Design review of a nanobody against Halolamina Pcc1

The starting design is a nanobody (VHH) of 126 residues, and the modelling cannot place it on its target with any confidence. That target is Pcc1 from Halolamina, a subunit of the KEOPS complex for tRNA threonylcarbamoyladenosine modification. All structures and binding outcomes here are computed, and none has been measured.

Target sequence: MSEATESSHEATLTTTHEDSRAVAAALAPDNTDAMTTSVDGEQVRTTIVREDAGGLAASVDDYLVNLTVADAVCETARDTTQP

Starting nanobody sequence: QVQLQESGGGLVMTGGSLRLSCAVSGRTLDLASDAWFRQAPGKEREFVSGMGGGPDKPYSADSVKDRFTISRDKTKNTVYLQMNSLKPEDTAVYYCAAENFKIDETEVVSKIIRYWGQGTQVTVSS

A model of the two together, with the target as the first chain:
Amino acid sequence: MSEATESSHEATLTTTHEDSRAVAAALAPDNTDAMTTSVDGEQVRTTIVREDAGGLAASVDDYLVNLTVADAVCETARDTTQP
Amino acid sequence: QVQLQESGGGLVMTGGSLRLSCAVSGRTLDLASDAWFRQAPGKEREFVSGMGGGPDKPYSADSVKDRFTISRDKTKNTVYLQMNSLKPEDTAVYYCAAENFKIDETEVVSKIIRYWGQGTQVTVSS
């Protein structure tokens, strides 16, 4: 058995949102240096790179919590700005 | 809100086959993470088979990898688990899980999946 600690562990998460740019902007303050978020159409794509699987799992969990909040905030903001 | 409904469980003899179905509604089945888990009496819930990542490739736990196959029918928004060569140790409640995000790394997301079906009992008798 050998540990695969020489290579970085990378995950790319892709989610679809009505206002992907707003969600990405809401995420930016919470993203760590391990995370890079971009927008492609209605998709928000975040790449997370960590040195081990445990750290990657923790970062993915944190990101998904933040994404849930960002999505909710963006939905609320949209409702308050409608004529 | 993603809603999941399993069906297809039941009683089957050792060596038999079953096909489980999971109807997915709410968000589209353009899901990056579809998985089946099981929980036997007195044991923790364990991963069985999943489909995720960018290439949408199926993968299975070593204990079932030559016997169980996950598949997806996008036209019916349904995920399947084909279980062949069933053994008594496969007896468990089987759960489907899905998320509306894609992730291309291993089973990390399985610990944080929030959307689960109610489960369907599979009993394999001698």

Residues are numbered sequentially along each chain, not by an antibody scheme. Each round mutates the baseline, meaning the best design so far, and is judged against it.

Round 1 makes four mutations in the binder's CDR3 loop: Asn100→Arg, Phe101→Asp, Asp104→Ser and Glu105→Ala. Without a reliable starting pose, none of the old residues can be assigned a partner on the target. The modelled interaction gets weaker. The variant's placement is also uncertain, so contacts cannot explain the loss.

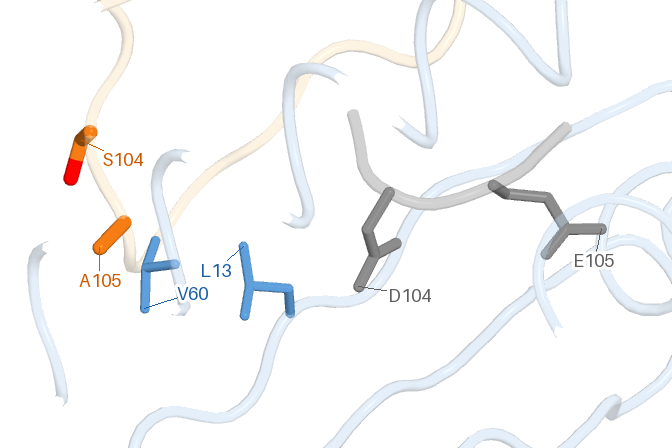
Glu105→Ala and Asp104→Ser near target Leu13 and Val60, with the old binder laid onto the new pose, old side chains in gray, new ones in orange and target residues in blue. Each close-up shows one of several predicted models, with close polar atoms joined by dashes; some don't hold up in repeat predictions, and the text doesn't count them.

Round 2 puts aromatic rings into CDR3 with Asp104→His, Val108→Phe, Ile112→Phe and Arg114→Tyr, again at positions with no known partners. The predicted effect is negative. Large rings can bury a lot of surface, but this set yields no dependable interface.

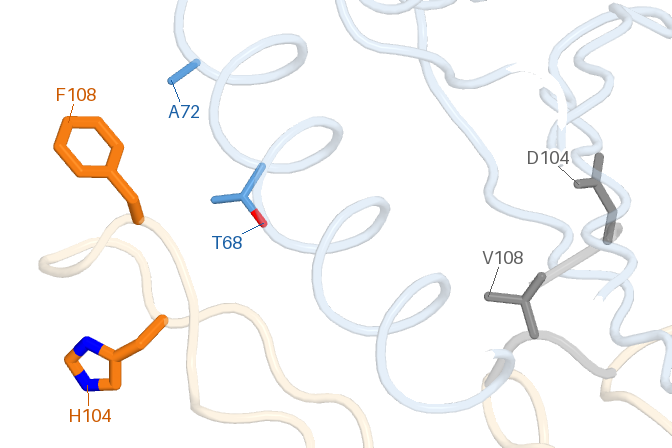
Val108→Phe and Asp104→His with target Thr68 and Ala72, the old binder overlaid on the new pose.

Round 3 tries Ile103→Leu alone, moving a branch in a CDR3 side chain while keeping its size and hydrophobicity. The modelled interaction weakens, and the pose remains too uncertain to say why.

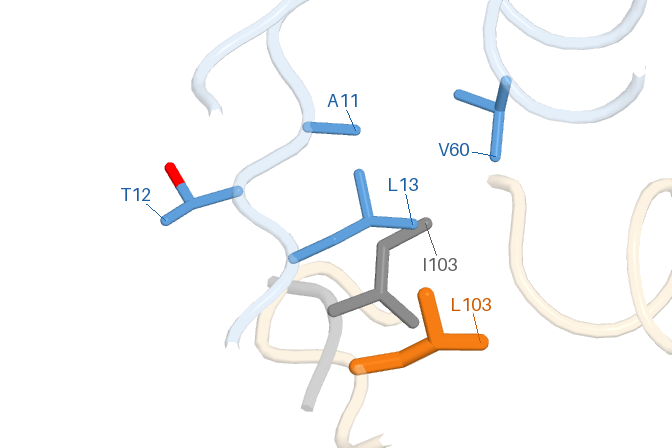
Ile103→Leu beside target Ala11, Thr12, Leu13 and Val60.

Round 4 makes the same exchange further along the loop, Ile112→Leu. Here too the predicted effect is negative, with no trustworthy contacts to interpret.

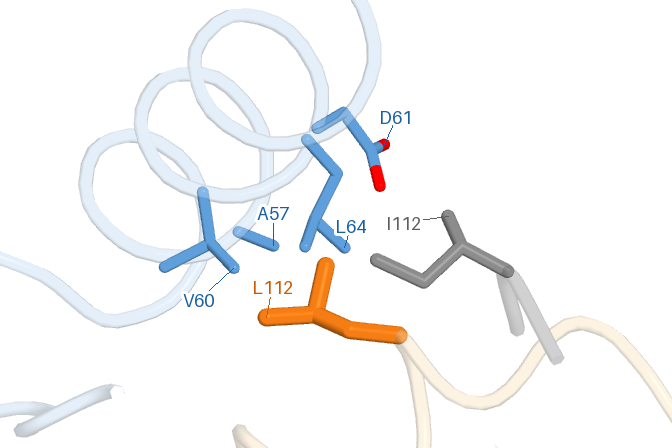
Ile112→Leu beside target Ala57, Val60, Asp61 and Leu64.

Round 5, Phe101→Leu, trades a CDR3 ring for a smaller aliphatic group. The modelled interaction gets weaker. Trimming this side chain is not enough to settle the binder on a site.

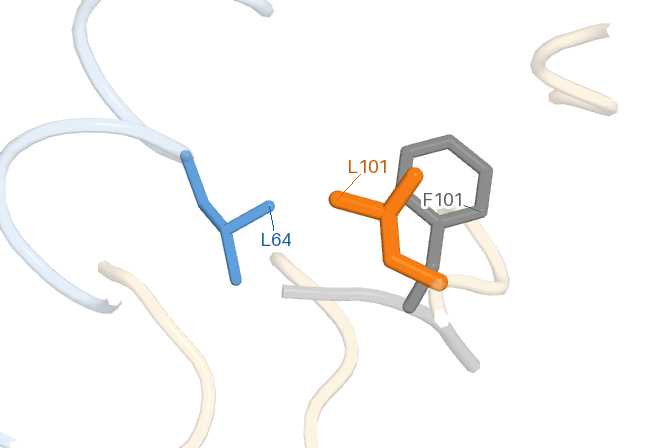
Phe101→Leu with target Leu64, the old binder superposed on the new pose.

Round 6 replaces a polar amide in CDR3 with a branched hydrocarbon, Asn100→Ile. The predicted effect is negative, and the binder's position stays unresolved.

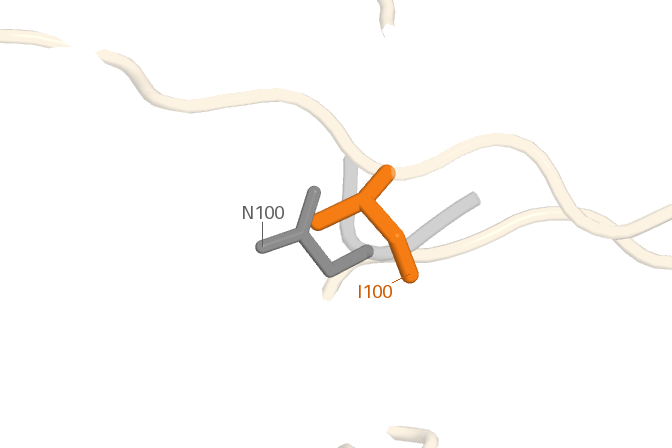
Asn100→Ile, with the old binder laid onto the new pose and no target residue near enough to draw.

Round 7, Asp104→Tyr, exchanges a short acid in CDR3 for a large, neutral ring. The result is a weaker modelled interaction, for which the uncertain structure offers no reason.

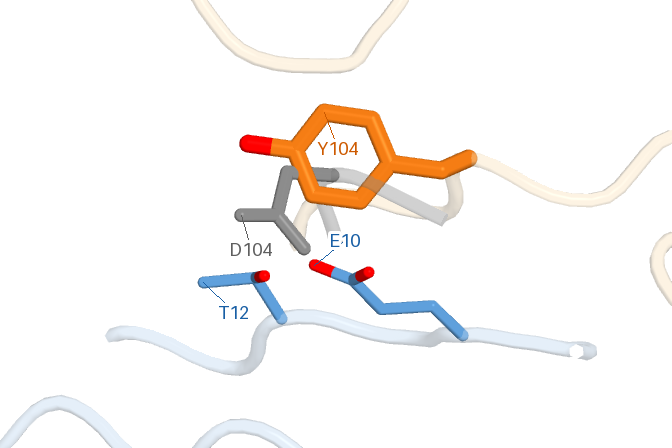
Asp104→Tyr near target Glu10 and Thr12, the old binder overlaid on the new pose.

Round 8 tests a small polar residue in CDR3 with Phe101→Ser. The predicted effect is negative. Like leucine at this position, serine leaves the binder without a defined site.

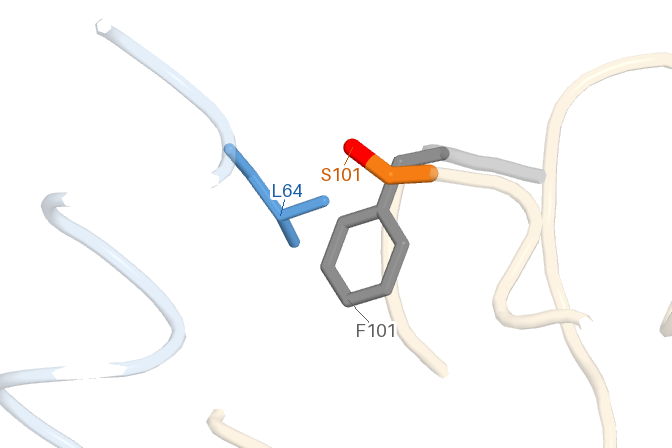
Phe101→Ser with target Leu64, the old binder laid onto the new pose.

Round 9 combines Phe101→Asp, Ile103→Leu, Asp104→Pro and Glu105→Trp in CDR3. The modelled interaction gets weaker, and no reliable pose emerges. Proline restricts a loop and removes a backbone hydrogen-bond donor, but its part cannot be separated from the other mutations.

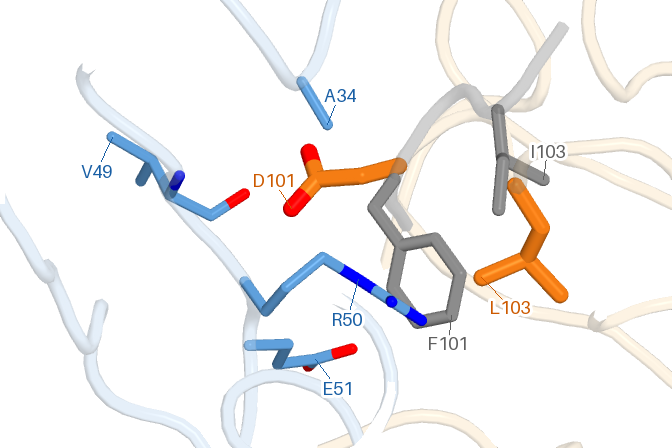
Phe101→Asp and Ile103→Leu with target Ala34, Val49, Arg50 and Glu51, the old binder superposed on the new pose.

Round 10 brings Phe101→Val, Lys102→Met, Glu105→Tyr and Val108→Tyr to CDR3, removing two charges. The predicted effect is negative and the placement is still in doubt. The starting design remains the baseline.

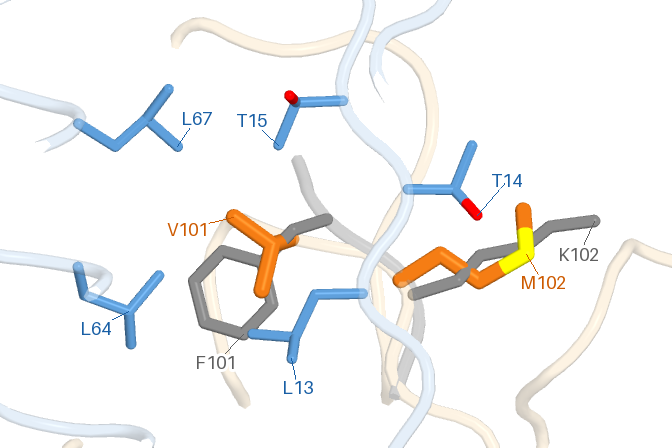
Phe101→Val and Lys102→Met beside target Leu13, Thr14, Thr15, Leu64 and Leu67.

Round 11 brings Phe101→Val, Lys102→Leu, Asp104→Glu and Val109→Leu to the same loop, replacing residues with no established contacts. The modelled interaction gets stronger, and all four mutations enter the baseline.

The binder now has a pose that can be interpreted. Its Val101 rests against Leu13 and Thr15 of a target strand and Leu64 of a target helix. Binder Leu102 and Glu104 form backbone-to-backbone hydrogen bonds with target Thr14 and Thr12 respectively, and each also packs against its partner. Binder Leu109 makes no lasting contact.

This alternating pattern suggests that CDR3 pairs with the target strand as if extending a beta sheet, with position 101 turned toward a largely hydrophobic patch between strand and helix. Valine favors strand geometry and would suit that role. However, round 10 also contains Val101, so it does not guarantee a gain, and the credit belongs to the four mutations as a set.

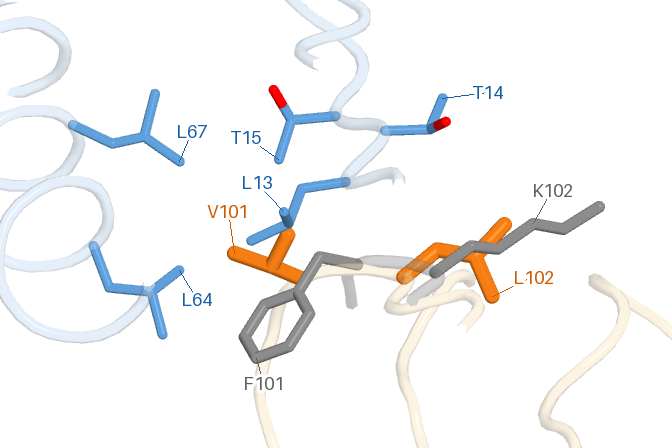
Phe101→Val and Lys102→Leu beside target Leu13, Thr14, Thr15, Leu64 and Leu67.

Round 12 makes Leu31→Ser in CDR1, with Val101→Ile, Leu102→Phe and Lys111→Arg in CDR3. In the baseline, Leu31 grazes target Thr16, Val101 and Leu102 make the contacts just described, and Lys111 lies against target Ala57. The predicted effect is strongly negative, and the pose becomes unreliable. Extra bulk at 101 and 102 may disturb the strand pairing, although either of the other mutations could contribute.

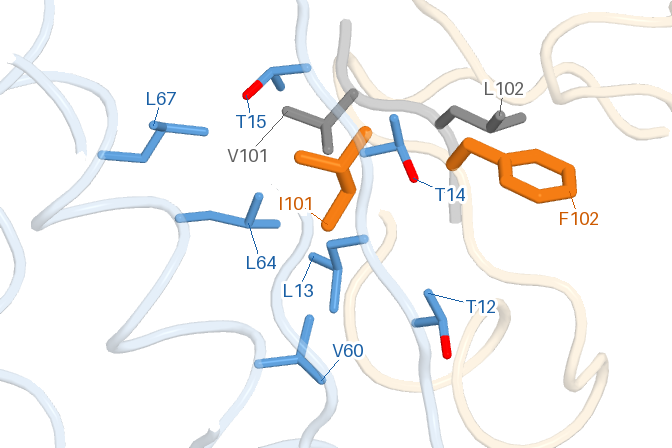
Val101→Ile and Leu102→Phe, laid onto the earlier design's pose, with target Thr12, Leu13, Thr14, Thr15, Val60, Leu64 and Leu67.

Round 13 changes CDR3 by Glu99→Leu, Glu105→Tyr, Glu107→Tyr and Lys111→Arg. Beforehand, binder Glu105 sits against target Ala11 and Leu56, and Lys111 against Ala57, while Glu99 and Glu107 only brush target Leu64 and His9 respectively. The modelled interaction gets much weaker, and the binder can no longer be placed with confidence. The glutamates may help maintain the loop's shape or its exposure to water, but no single mutation can be blamed.

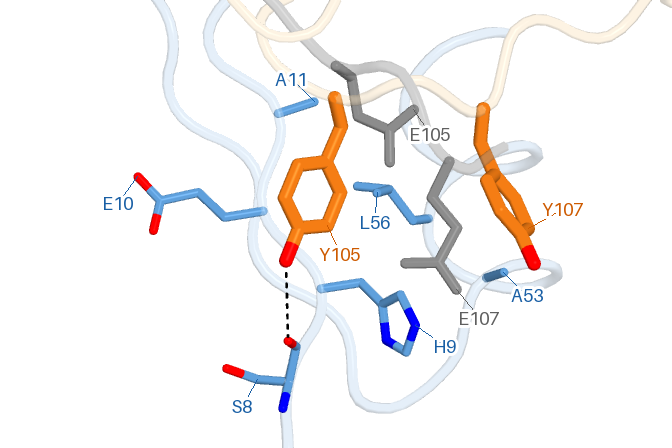
Glu105→Tyr and Glu107→Tyr near target Ser8, His9, Glu10, Ala11, Ala53 and Leu56.

Round 14 tries Leu31→Val, Glu99→Pro, Val108→Leu and Ile112→Val. Binder Leu31 and Glu99 have only marginal contacts, whereas Val108 meets Ala53 and Leu56 on the target helix, and Ile112 meets its Ala57 and Val60. The predicted effect is negative, leaving no dependable pose. Resizing the helix-facing side chains may spoil their fit, or proline may distort the base of CDR3.

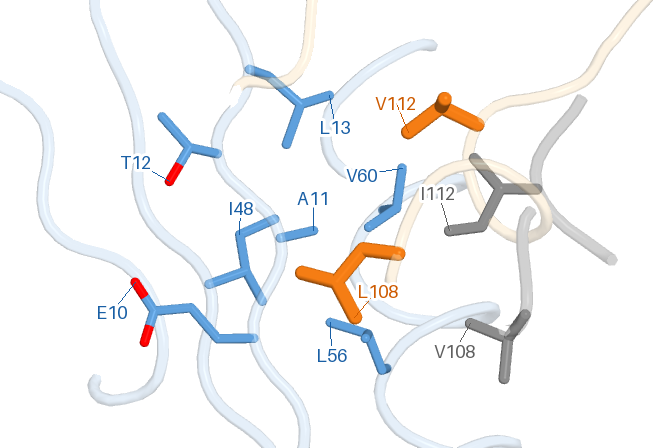
Val108→Leu and Ile112→Val, overlaid on the earlier design's pose, with target Glu10, Ala11, Thr12, Leu13, Ile48, Leu56 and Val60.

Round 15 combines Glu99→Ile, Glu105→Gly, Glu107→Leu and Arg114→Tyr. The glutamates have the contacts given in round 13, and binder Arg114 lightly touches target Asp61 and Leu64. The modelled interaction becomes far weaker, and the placement is again uncertain. Both rounds that replace these three glutamates fare badly, which suggests that at least one is useful, though each round also carries another mutation.

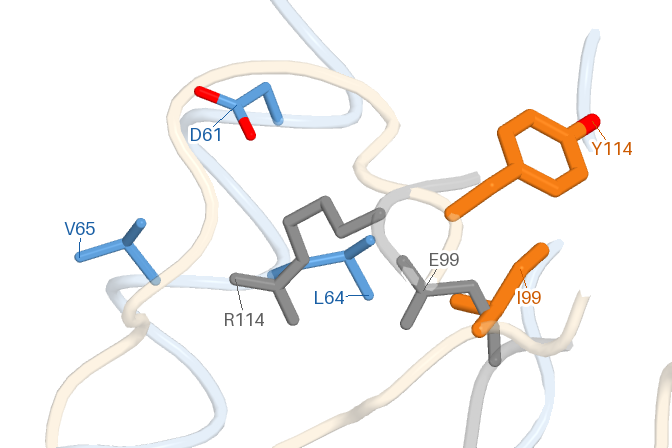
Arg114→Tyr and Glu99→Ile, laid onto the earlier design's pose, with target Asp61, Leu64 and Val65.

Round 16 reverses one CDR3 charge with Glu104→Arg. The glutamate lies against target Thr12 and shares a backbone hydrogen bond with it. The predicted effect is negative, and the variant has no well-defined pose, so the round 11 design remains the baseline. Arginine could in principle make the same backbone bond, which points to side-chain charge or size as the likely difficulty.

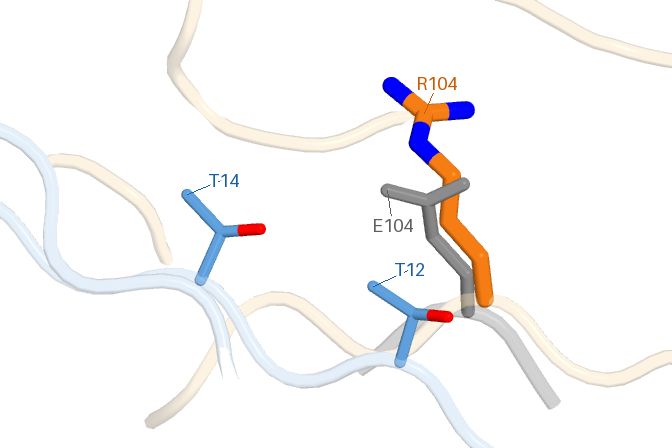
Glu104→Arg beside target Thr12 and Thr14.

Round 17 makes Leu29→Phe in CDR1, where the leucine has no persistent contact with the target. The modelled interaction gets stronger, and the mutation is carried forward. Phe29 packs against target Thr15 on the strand, His17 in the following loop and Asp71 on the helix, and binder Leu31 gains a contact with target Thr14. The larger, flat ring probably reaches a surface that leucine cannot, letting CDR1 extend the interface beside CDR3.

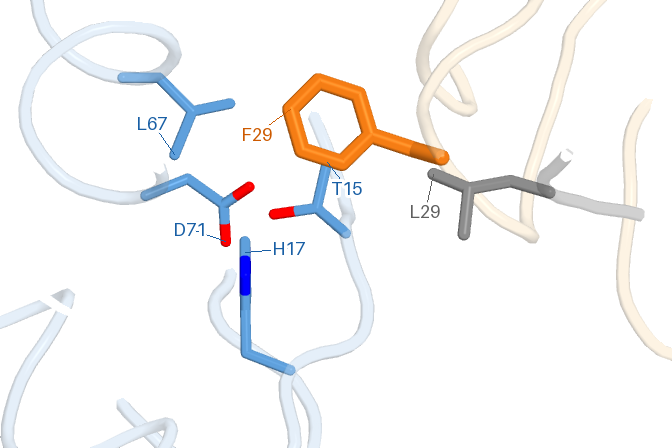
Leu29→Phe with target Thr15, His17, Leu67 and Asp71.

Round 18 makes Ala32→Gln, at another CDR1 position that does not consistently touch the target. The predicted effect is positive, and Gln32 joins the baseline. The glutamine has no stable target partner either, so contacts do not explain the gain. An indirect effect on loop shape is possible.

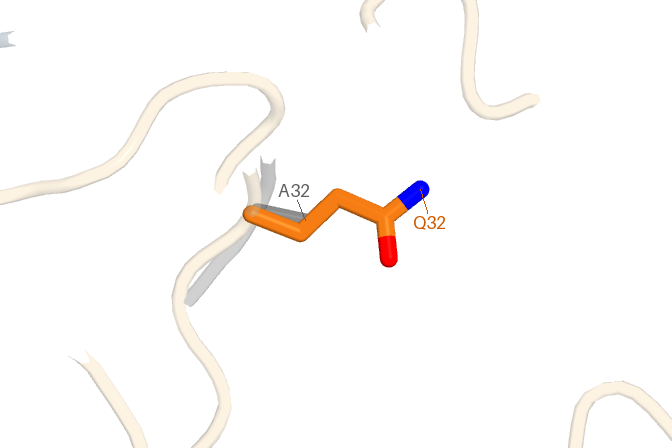
Ala32→Gln, with no target residue close enough to be drawn.

Round 19 makes Asp30→Arg in CDR1, where the aspartate likewise has no regular target partner. The modelled interaction gets much weaker, and the mutation is dropped. Arg30 forms a salt bridge with target Glu42, while binder Glu104 gains packing against target Thr12 and binder Glu105 loses its contact with target Ala11. These shifts do not readily account for so large a loss. The aspartate may support the conformation of CDR1, and an exposed salt bridge often contributes little because both charges are already well solvated.

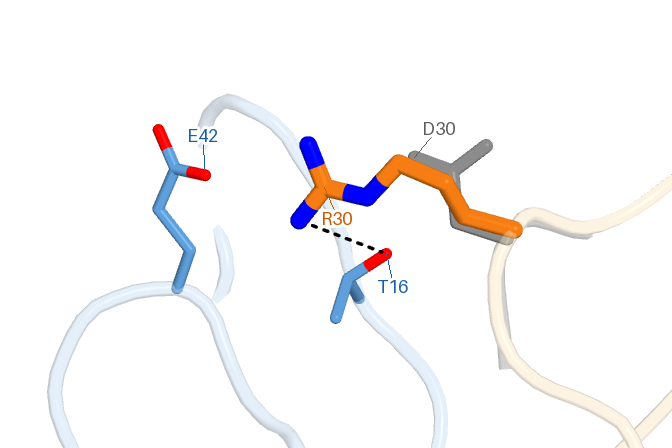
Asp30→Arg with target Thr16 and Glu42.

The best design overall is the one from round 18. It carries Leu29→Phe, Ala32→Gln, Phe101→Val, Lys102→Leu, Asp104→Glu and Val109→Leu. Its modelled interaction is far stronger than that of the start, and its interface is predicted with moderate confidence.

Final nanobody sequence: QVQLQESGGGLVMTGGSLRLSCAVSGRTFDLQSDAWFRQAPGKEREFVSGMGGGPDKPYSADSVKDRFTISRDKTKNTVYLQMNSLKPEDTAVYYCAAENVLIEETEVLSKIIRYWGQGTQVTVSS

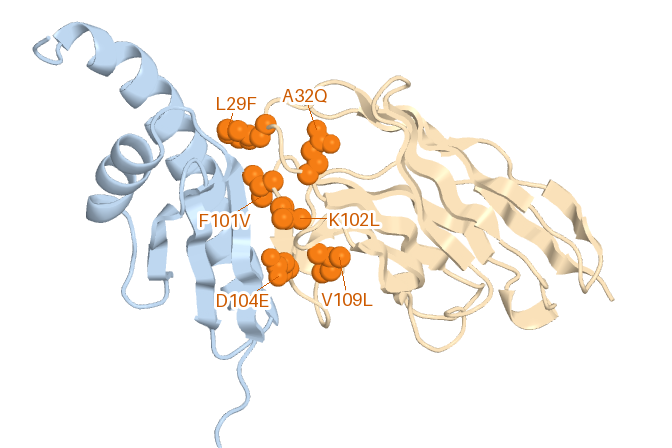
The whole final complex, with the target in pale blue, the binder in pale orange and the side chains that differ from the start as orange spheres.

The predictions favor a binder whose CDR3 runs along the target strand from Ala11 to Thr15. Binder Leu102 and Glu104 supply the backbone hydrogen bonds to target Thr14 and Thr12, and glutamate is preferred to arginine at 104. A compact hydrophobic residue appears to suit position 101, where valine touches target Leu13, Thr15 and Leu64. Binder Ile103 adds nonpolar packing against Leu13, and Glu105 rests on target Ala11.

On the target helix, the favored design places aliphatic surface: binder Val108 and Lys111 against Ala53, Ile112 against Leu56 and Val60, and Arg114 against Leu64, with the lysine and arginine presumably using their long hydrocarbon stems. In CDR1, the predictions prefer an aromatic ring at 29, which in the final model contacts target Thr15 and His17, with Leu31 alongside on target Thr14 and Thr15. They also prefer glutamine to alanine at 32, for no evident contact reason.

The predictions argue against arginine at binder positions 30 and 104, even though the target is acidic overall. With less certainty, because these mutations come in groups, they also discourage enlarging Val101 and Leu102, resizing Val108 and Ile112, and replacing Glu99, Glu105 and Glu107 together. They favor keeping the strand pairing and the close hydrophobic fit beside it intact, and adding contact at the rim, as Phe29 does.